Target, bacterial thioredoxin: MGALSVNSDNFDCEVLKCSKPVIVDFWASWCGPCMRLSPIIDEIADELSDKVKIVKVNTEENPSINTQYNVLSIPTLILFKNGKMIDSMIGVSSKKNISDWILSII

Starting nanobody, numbered sequentially along the chain: QLQLVESGGGLVQAGGSMRLSCAASGFSSDDLYGWHRQAPGKQRELVAKIRGGITDLDDSVKGRFTISRDNTKNTVYLQMNSLKVEDTAVYYCAAYVTYYDISHRYWGQGTQVTVSS

Predicted complex (target, then binder):
Amino acid sequence: MGALSVNSDNFDCEVLKCSKPVIVDFWASWCGPCMRLSPIIDEIADELSDKVKIVKVNTEENPSINTQYNVLSIPTLILFKNGKMIDSMIGVSSKKNISDWILSII
Amino acid sequence: QLQLVESGGGLVQAGGSMRLSCAASGFSSDDLYGWHRQAPGKQRELVAKIRGGITDLDDSVKGRFTISRDNTKNTVYLQMNSLKVEDTAVYYCAAYVTYYDISHRYWGQGTQVTVSS
Repeated sequence: MGALSVNSDNFDCEVLKCSKPVIVDFWASWCGPCMRLSPIIDEIADELSDKVKIVKVNTEENPSINTQYNVLSIPTLILFKNGKMIDSMIGVSSKKNISDWILSII
Repeated sequence: QLQLVESGGGLVQAGGSMRLSCAASGFSSDDLYGWHRQAPGKQRELVAKIRGGITDLDDSVKGRFTISRDNTKNTVYLQMNSLKVEDTAVYYCAAYVTYYDISHRYWGQGTQVTVSS
């Protein structure tokens, strides 16, 4: 069903306290590259659902999260594991590159 | 060099008007521009945005604020009318540049607007 939308109210619960690794897709509606990436992220979320949780954060609606993780460019994917930021990938990439990146670090 | 410099802020009485300017060096006329504001103790919030002459304003300022761009001067304006004490904040200019696979948001340093009753 694609990636879950997360905001500042539930970020702690859905991302930081999640027992599975979590990928956060930072996006905004003004960001054309973000719109191209969105369906790719949804496919990966479904395909890797047993290994990783993938969520989306709208940066225009959640500025405190952007500041906390220094998100200056979008799209940005940040991997969290046990409540800690482990790695990030900036910009649009292919489904294969993103999937390989995720699988290499979980 | 990409740079945003805000000016025009200051002290104004409630009901008054003020125009903020943002000199946008190195940015394209086709880039998306915005004004955000941050009141004491609050998060920075979008006030208005403009791209290609198409504008969008937050509901709290519709009918009072107008955003515009002078492409010949490379300057974005925020015209603020019927100011309220609640409009008191630091106002930030933003520009959004999209490259092939990435978009980046640039901020100015901000200009203080204080509305006194």

Every structure and outcome here is a computed prediction, not a laboratory measurement.

## Mutant 1

Asp101→Trp/Ser103→Trp, in the nanobody's CDR3 loop, ranks lower than the starting design, which remains the template. Asp101 forms a salt bridge with target Arg36, and Ser103 fits against target Trp30 and Cys31. The mutant cannot be placed reliably, perhaps because the large rings crowd these sites.

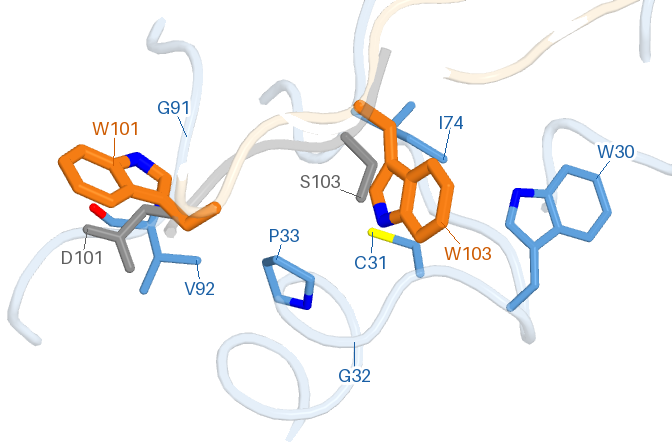
Asp101→Trp/Ser103→Trp near target Trp30 and Val92, with old side chains gray, new ones orange and target residues blue. Throughout, dashed lines are the polar contacts of just the one model drawn; the text follows the consensus of the predictions, so the two can differ.

## Mutant 2

Ile102→Thr/His104→Tyr leaves computed binding about level and is not kept. Threonine only grazes target Ser73 and Ile90, where isoleucine packs. Tyrosine rests against target Ser73 but lacks histidine's hydrogen bonds to it and to Leu72, suggesting that these bonds are dispensable.

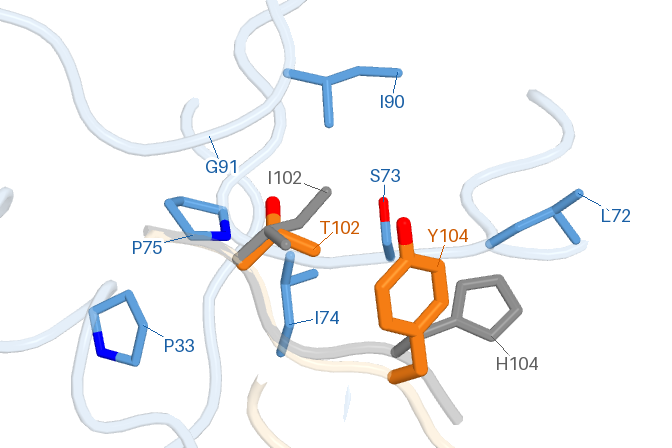
Ile102→Thr/His104→Tyr beside target Leu72, Ser73 and Ile90.

## Mutant 3

Arg51→Phe/Tyr96→Gln/Asp101→Arg is expected to hurt, and yields no dependable pose. Gln96 removes a ring that lies against target Trp30, while Arg101 puts a positive charge where aspartate pairs with target Arg36. Lost packing and repulsion are both plausible causes.

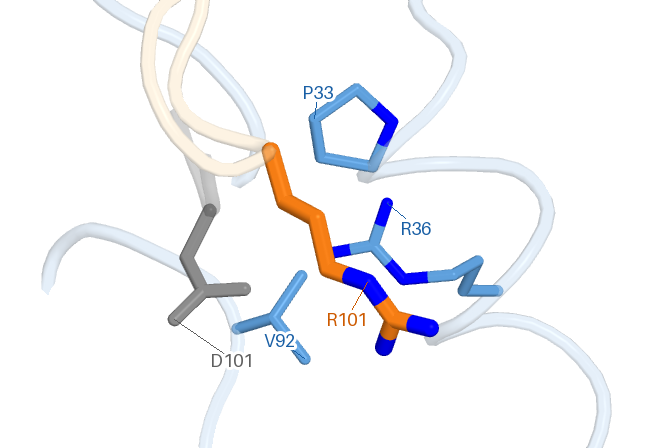
Asp101→Arg, overlaid on the template's pose, near target Arg36 and Val92.

## Mutant 4

With Asp101→Thr/Ile102→Trp, computed binding goes up, and this mutant becomes the template. Thr101 gives up the salt bridge to target Arg36 but keeps the packing and backbone hydrogen bond with target Val92. Trp102 meets target Ser73 and Ile90 as isoleucine does, and its broader surface may compensate.

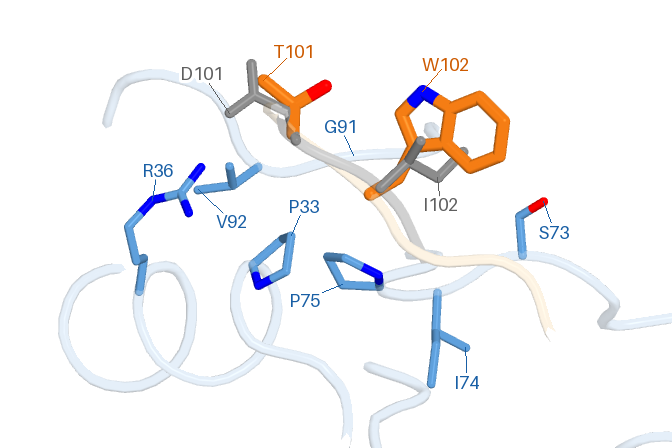
Asp101→Thr/Ile102→Trp near target Arg36, Ser73 and Val92.

## Mutant 5

Tyr96→Trp/Ser103→Met ranks higher and is carried forward. Both positions stay against target Trp30, while Trp96 extends its packing to target Ile74 and Met103 to target Pro33. Fuller coverage of this nonpolar patch seems to outweigh packing lost at the binder's Thr98 and Trp102.

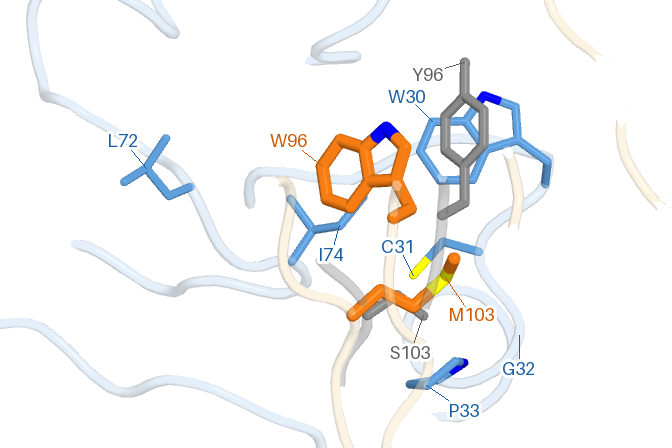
Tyr96→Trp/Ser103→Met beside target Trp30, Pro33 and Ile74.

## Mutant 6

Trp96→Tyr/Tyr100→Phe is predicted to diminish binding. The smaller ring at 96 no longer reaches target Ile74, and binder Arg51 loses its hydrogen bond to the backbone of target Trp30. Phe100 preserves its backbone's bond to target Arg36, making position 96 the likelier cause.

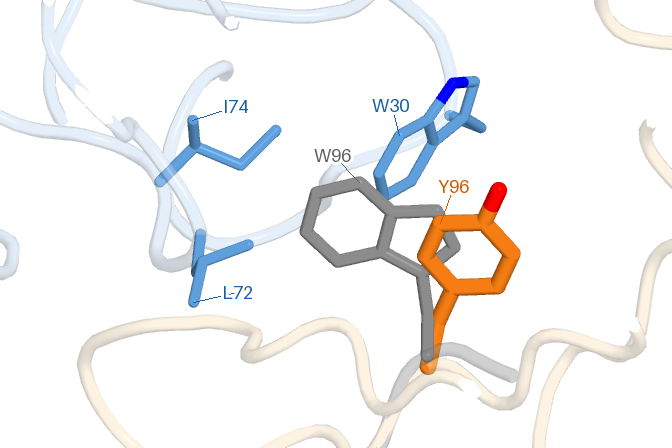
Trp96→Tyr beside target Trp30, Leu72 and Ile74.

## Mutant 7

Thr101→Gly/Trp102→Ala/Arg105→Leu ranks better and becomes the template. Leu105 adds nonpolar packing against target Leu72 while retaining their backbone hydrogen bond. Gly101 and Ala102 shed packing, yet the backbone bond from 101 to target Val92 survives. This stretch may depend more on main-chain fit than on bulk.

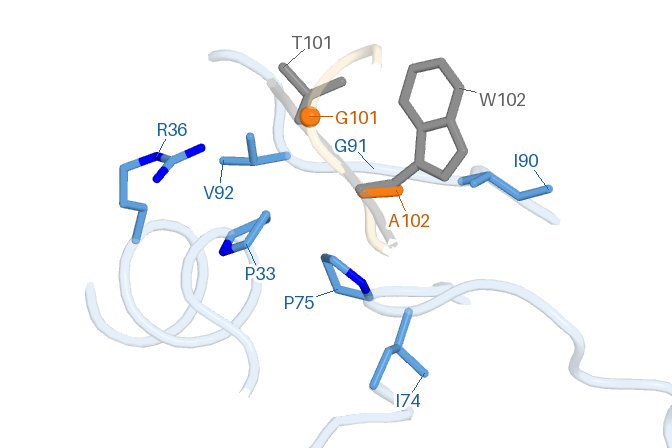
Thr101→Gly/Trp102→Ala near target Ile90, Gly91 and Val92.

## Mutant 8

Computed binding goes down sharply with Ala102→Ser/Leu105→Glu. Both positions keep their contacts, although binder Trp96 parts from target Ile74. Polarity may be the cost: a hydroxyl now faces a largely nonpolar surface, and a carboxylate lies against target Leu72.

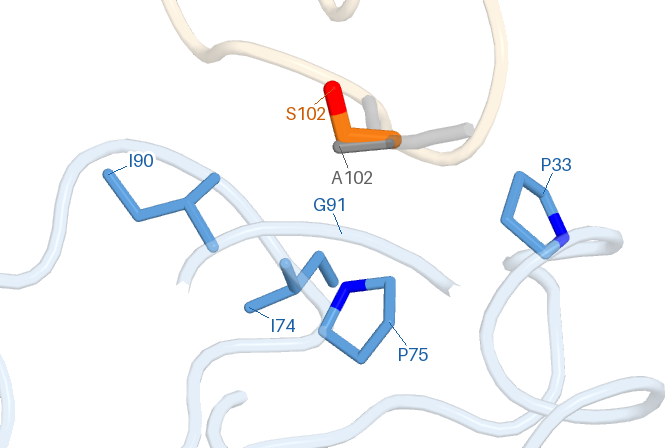
Ala102→Ser near target Ile74, Pro75 and Ile90.

## Mutant 9

Thr98→Val/Ala102→Met/Met103→Tyr ranks worse. Met102 gains packing against target Ile90 and Gly91, and Tyr103 hydrogen-bonds to the backbone of target Trp30. However, Val98 leaves target Pro33, and binder Gly101 loses its backbone bond to target Val92. The added bulk may displace the loop.

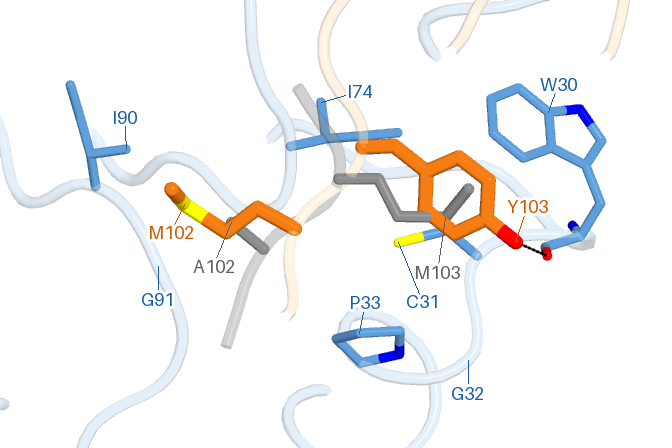
Ala102→Met/Met103→Tyr near target Trp30, Ile90 and Gly91.

## Mutant 10

Thr98→Tyr/Gly101→Trp/Ala102→Glu is expected to hurt considerably. Tyr98 and Trp101 add packing against target Pro33 and Val92, respectively, so their contacts do not explain the drop. Glu102 may be costly because it brings an unpaired charge near target Ile74, Pro75 and Ile90.

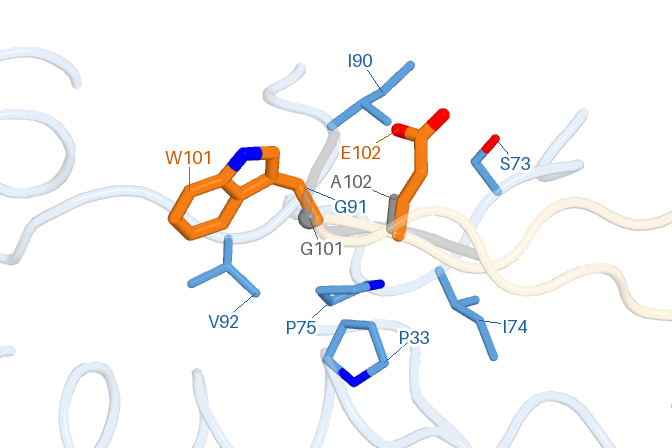
Gly101→Trp/Ala102→Glu near target Pro75, Ile90 and Val92.

## Mutant 11

Arg51→Phe/Gly52→Arg/Ile54→Val, in CDR2, ranks about the same, so the template stands. Phe51 packs against target Trp30 in place of arginine's hydrogen bond, apparently an even trade. Positions 52 and 54 have no lasting contact with the target before or after.

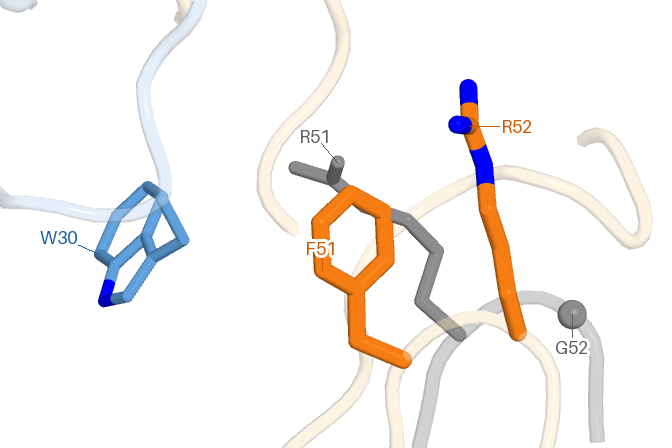
Arg51→Phe/Gly52→Arg shown with target Trp30.

## Mutant 12

Arg51→Lys/Tyr100→Phe/Leu105→Phe ranks far lower. Lys51 loses the hydrogen bond to target Trp30 without the packing that phenylalanine offers there, and Phe100 loses a glancing contact with target Gly91. Phe105 engages target Leu72 as leucine does. These modest changes do not fully explain so large a fall.

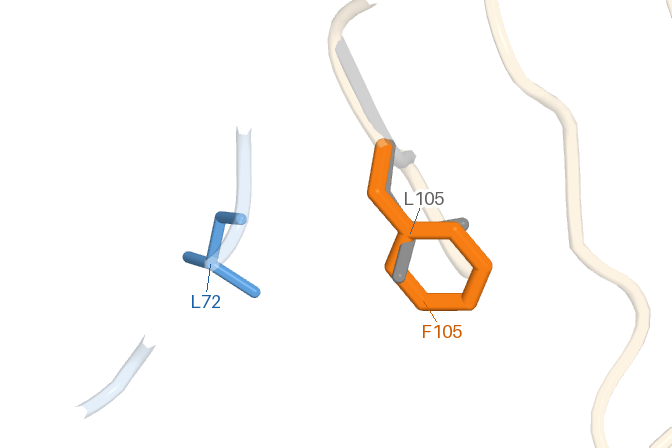
Leu105→Phe beside target Leu72.

## Mutant 13

Val97→Thr/Thr98→Glu/Tyr100→Asp is predicted to boost binding and becomes the template. Where Thr98 merely brushes target Pro33, Glu98 lies against it and forms a salt bridge with target Arg36. Binder Trp96 also gains contact with target Leu72. Thr97 and Asp100 make little or no contact, so Glu98 is a likely contributor, though it is not tested alone.

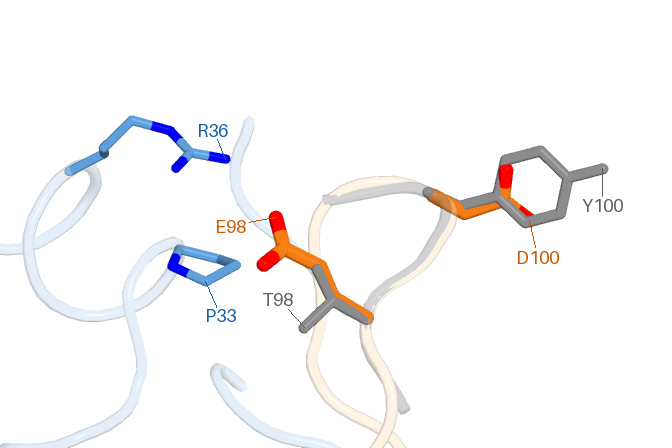
Thr98→Glu/Tyr100→Asp near target Pro33 and Arg36.

## Mutant 14

With Lys49→Tyr/Ala102→Tyr, computed binding goes down steeply. Tyr49 forfeits lysine's salt bridge to target Glu60, and the bridge from binder Glu98 to target Arg36 also disappears. Tyr102 gains packing against target Ile90, apparently too little to offset the lost charge pairs.

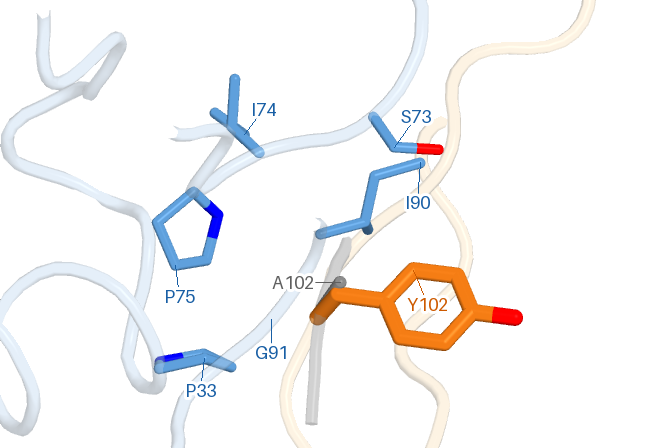
Ala102→Tyr near target Pro75, Ile90 and Gly91.

## Mutant 15

Trp96→Phe/Ala102→Ser/Met103→Ile ranks much worse. Phe96 retains target Trp30 but loses Leu72, Ser73 and Ile74, again suggesting that tryptophan's reach matters. Ser102 still touches the target only lightly, while Ile103 keeps methionine's partners. Binder His104 also loses its hydrogen bond to target Ser73.

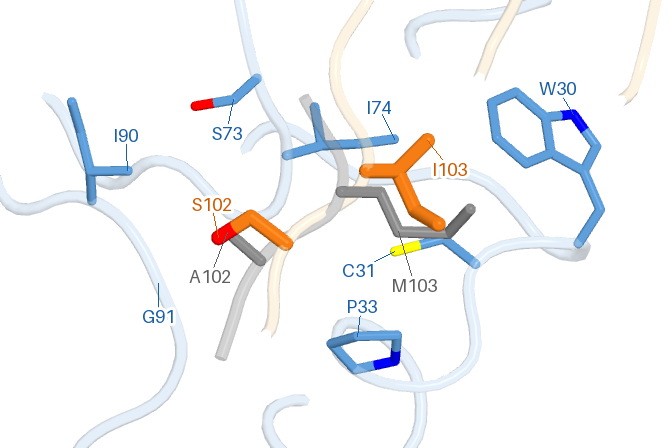
Ala102→Ser/Met103→Ile near target Trp30, Pro33 and Ile74.

## Mutant 16

Lys49→Ala/Met103→Arg is predicted to diminish binding greatly. Alanine cannot form the salt bridge to target Glu60. Arg103 keeps the backbone bond to target Ile74, but loses target Pro33 and sets a charge beside target Trp30 and Cys31. Either substitution could account for the loss.

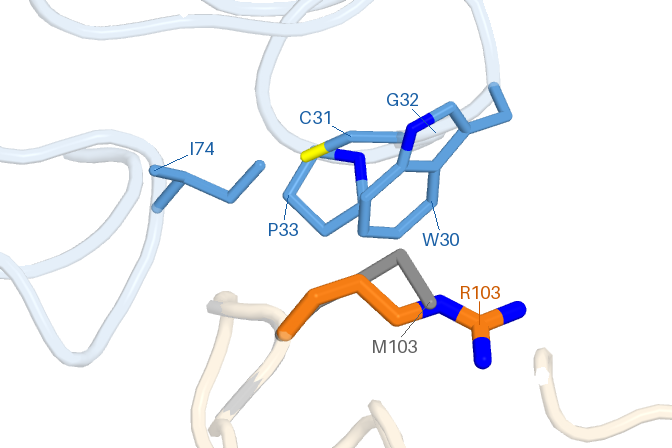
Met103→Arg beside target Trp30, Cys31 and Pro33.

## Mutant 17

Trp96→Pro/Met103→Arg ranks far lower, with no reliable placement on the target. Proline removes the ring that spans target Trp30 and Ile74 and may distort the backbone, while arginine again brings charge to methionine's nonpolar site.

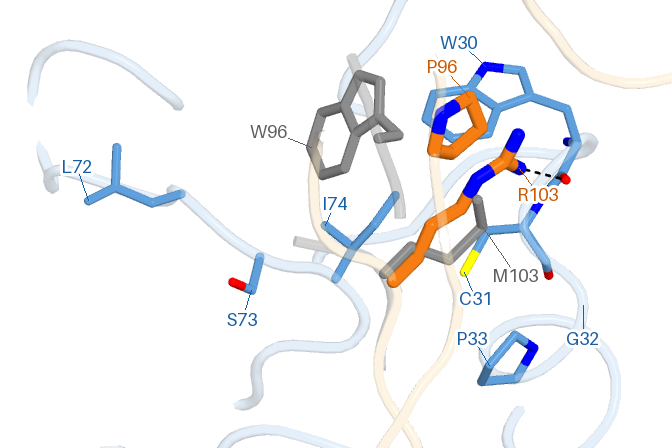
Trp96→Pro/Met103→Arg shown with target Trp30, Pro33 and Ile74.

## What the predictions favor

Mutant 13, which also carries the surviving substitutions of mutants 4, 5 and 7, is the best design overall. It ranks far higher than the start, and its interface is predicted with confidence.

Final sequence: QLQLVESGGGLVQAGGSMRLSCAASGFSSDDLYGWHRQAPGKQRELVAKIRGGITDLDDSVKGRFTISRDNTKNTVYLQMNSLKVEDTAVYYCAAWTEYDGAMHLYWGQGTQVTVSS

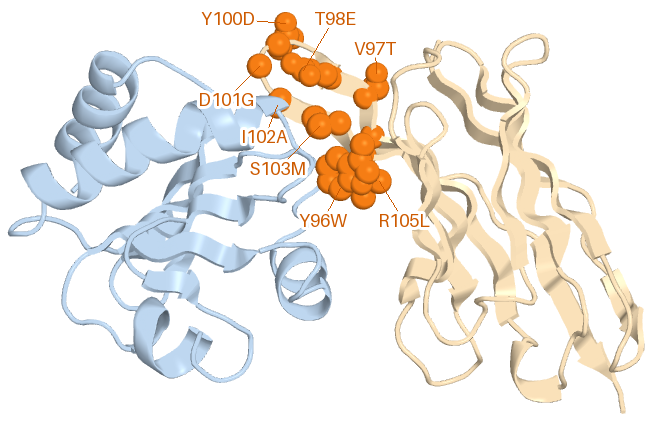
The final complex, with the target pale blue, the binder pale orange and side chains that differ from the start as orange spheres.

The predictions favor a CDR3 whose backbone at 101, 103 and 105 hydrogen-bonds to target Val92, Ile74 and Leu72, respectively. Nonpolar side chains complete the fit: a broad tryptophan at 96 spanning target Trp30 and Ile74, a flexible methionine at 103 against target Trp30, Cys31 and Pro33, and leucine at 105 against target Leu72. Glycine and alanine suffice at 101 and 102. Binder Leu32 and Arg51 also engage target Trp30, and binder His104 meets target Ser73.

Charges are favored where they have partners, as binder Lys49 has in target Glu60 and binder Glu98 in target Arg36. The predictions argue against shrinking Trp96, removing Lys49, or placing tryptophan or arginine at 101, serine or glutamate at 102, and aromatic or positively charged residues at 103. Because every mutant combines substitutions, each of these preferences remains an inference.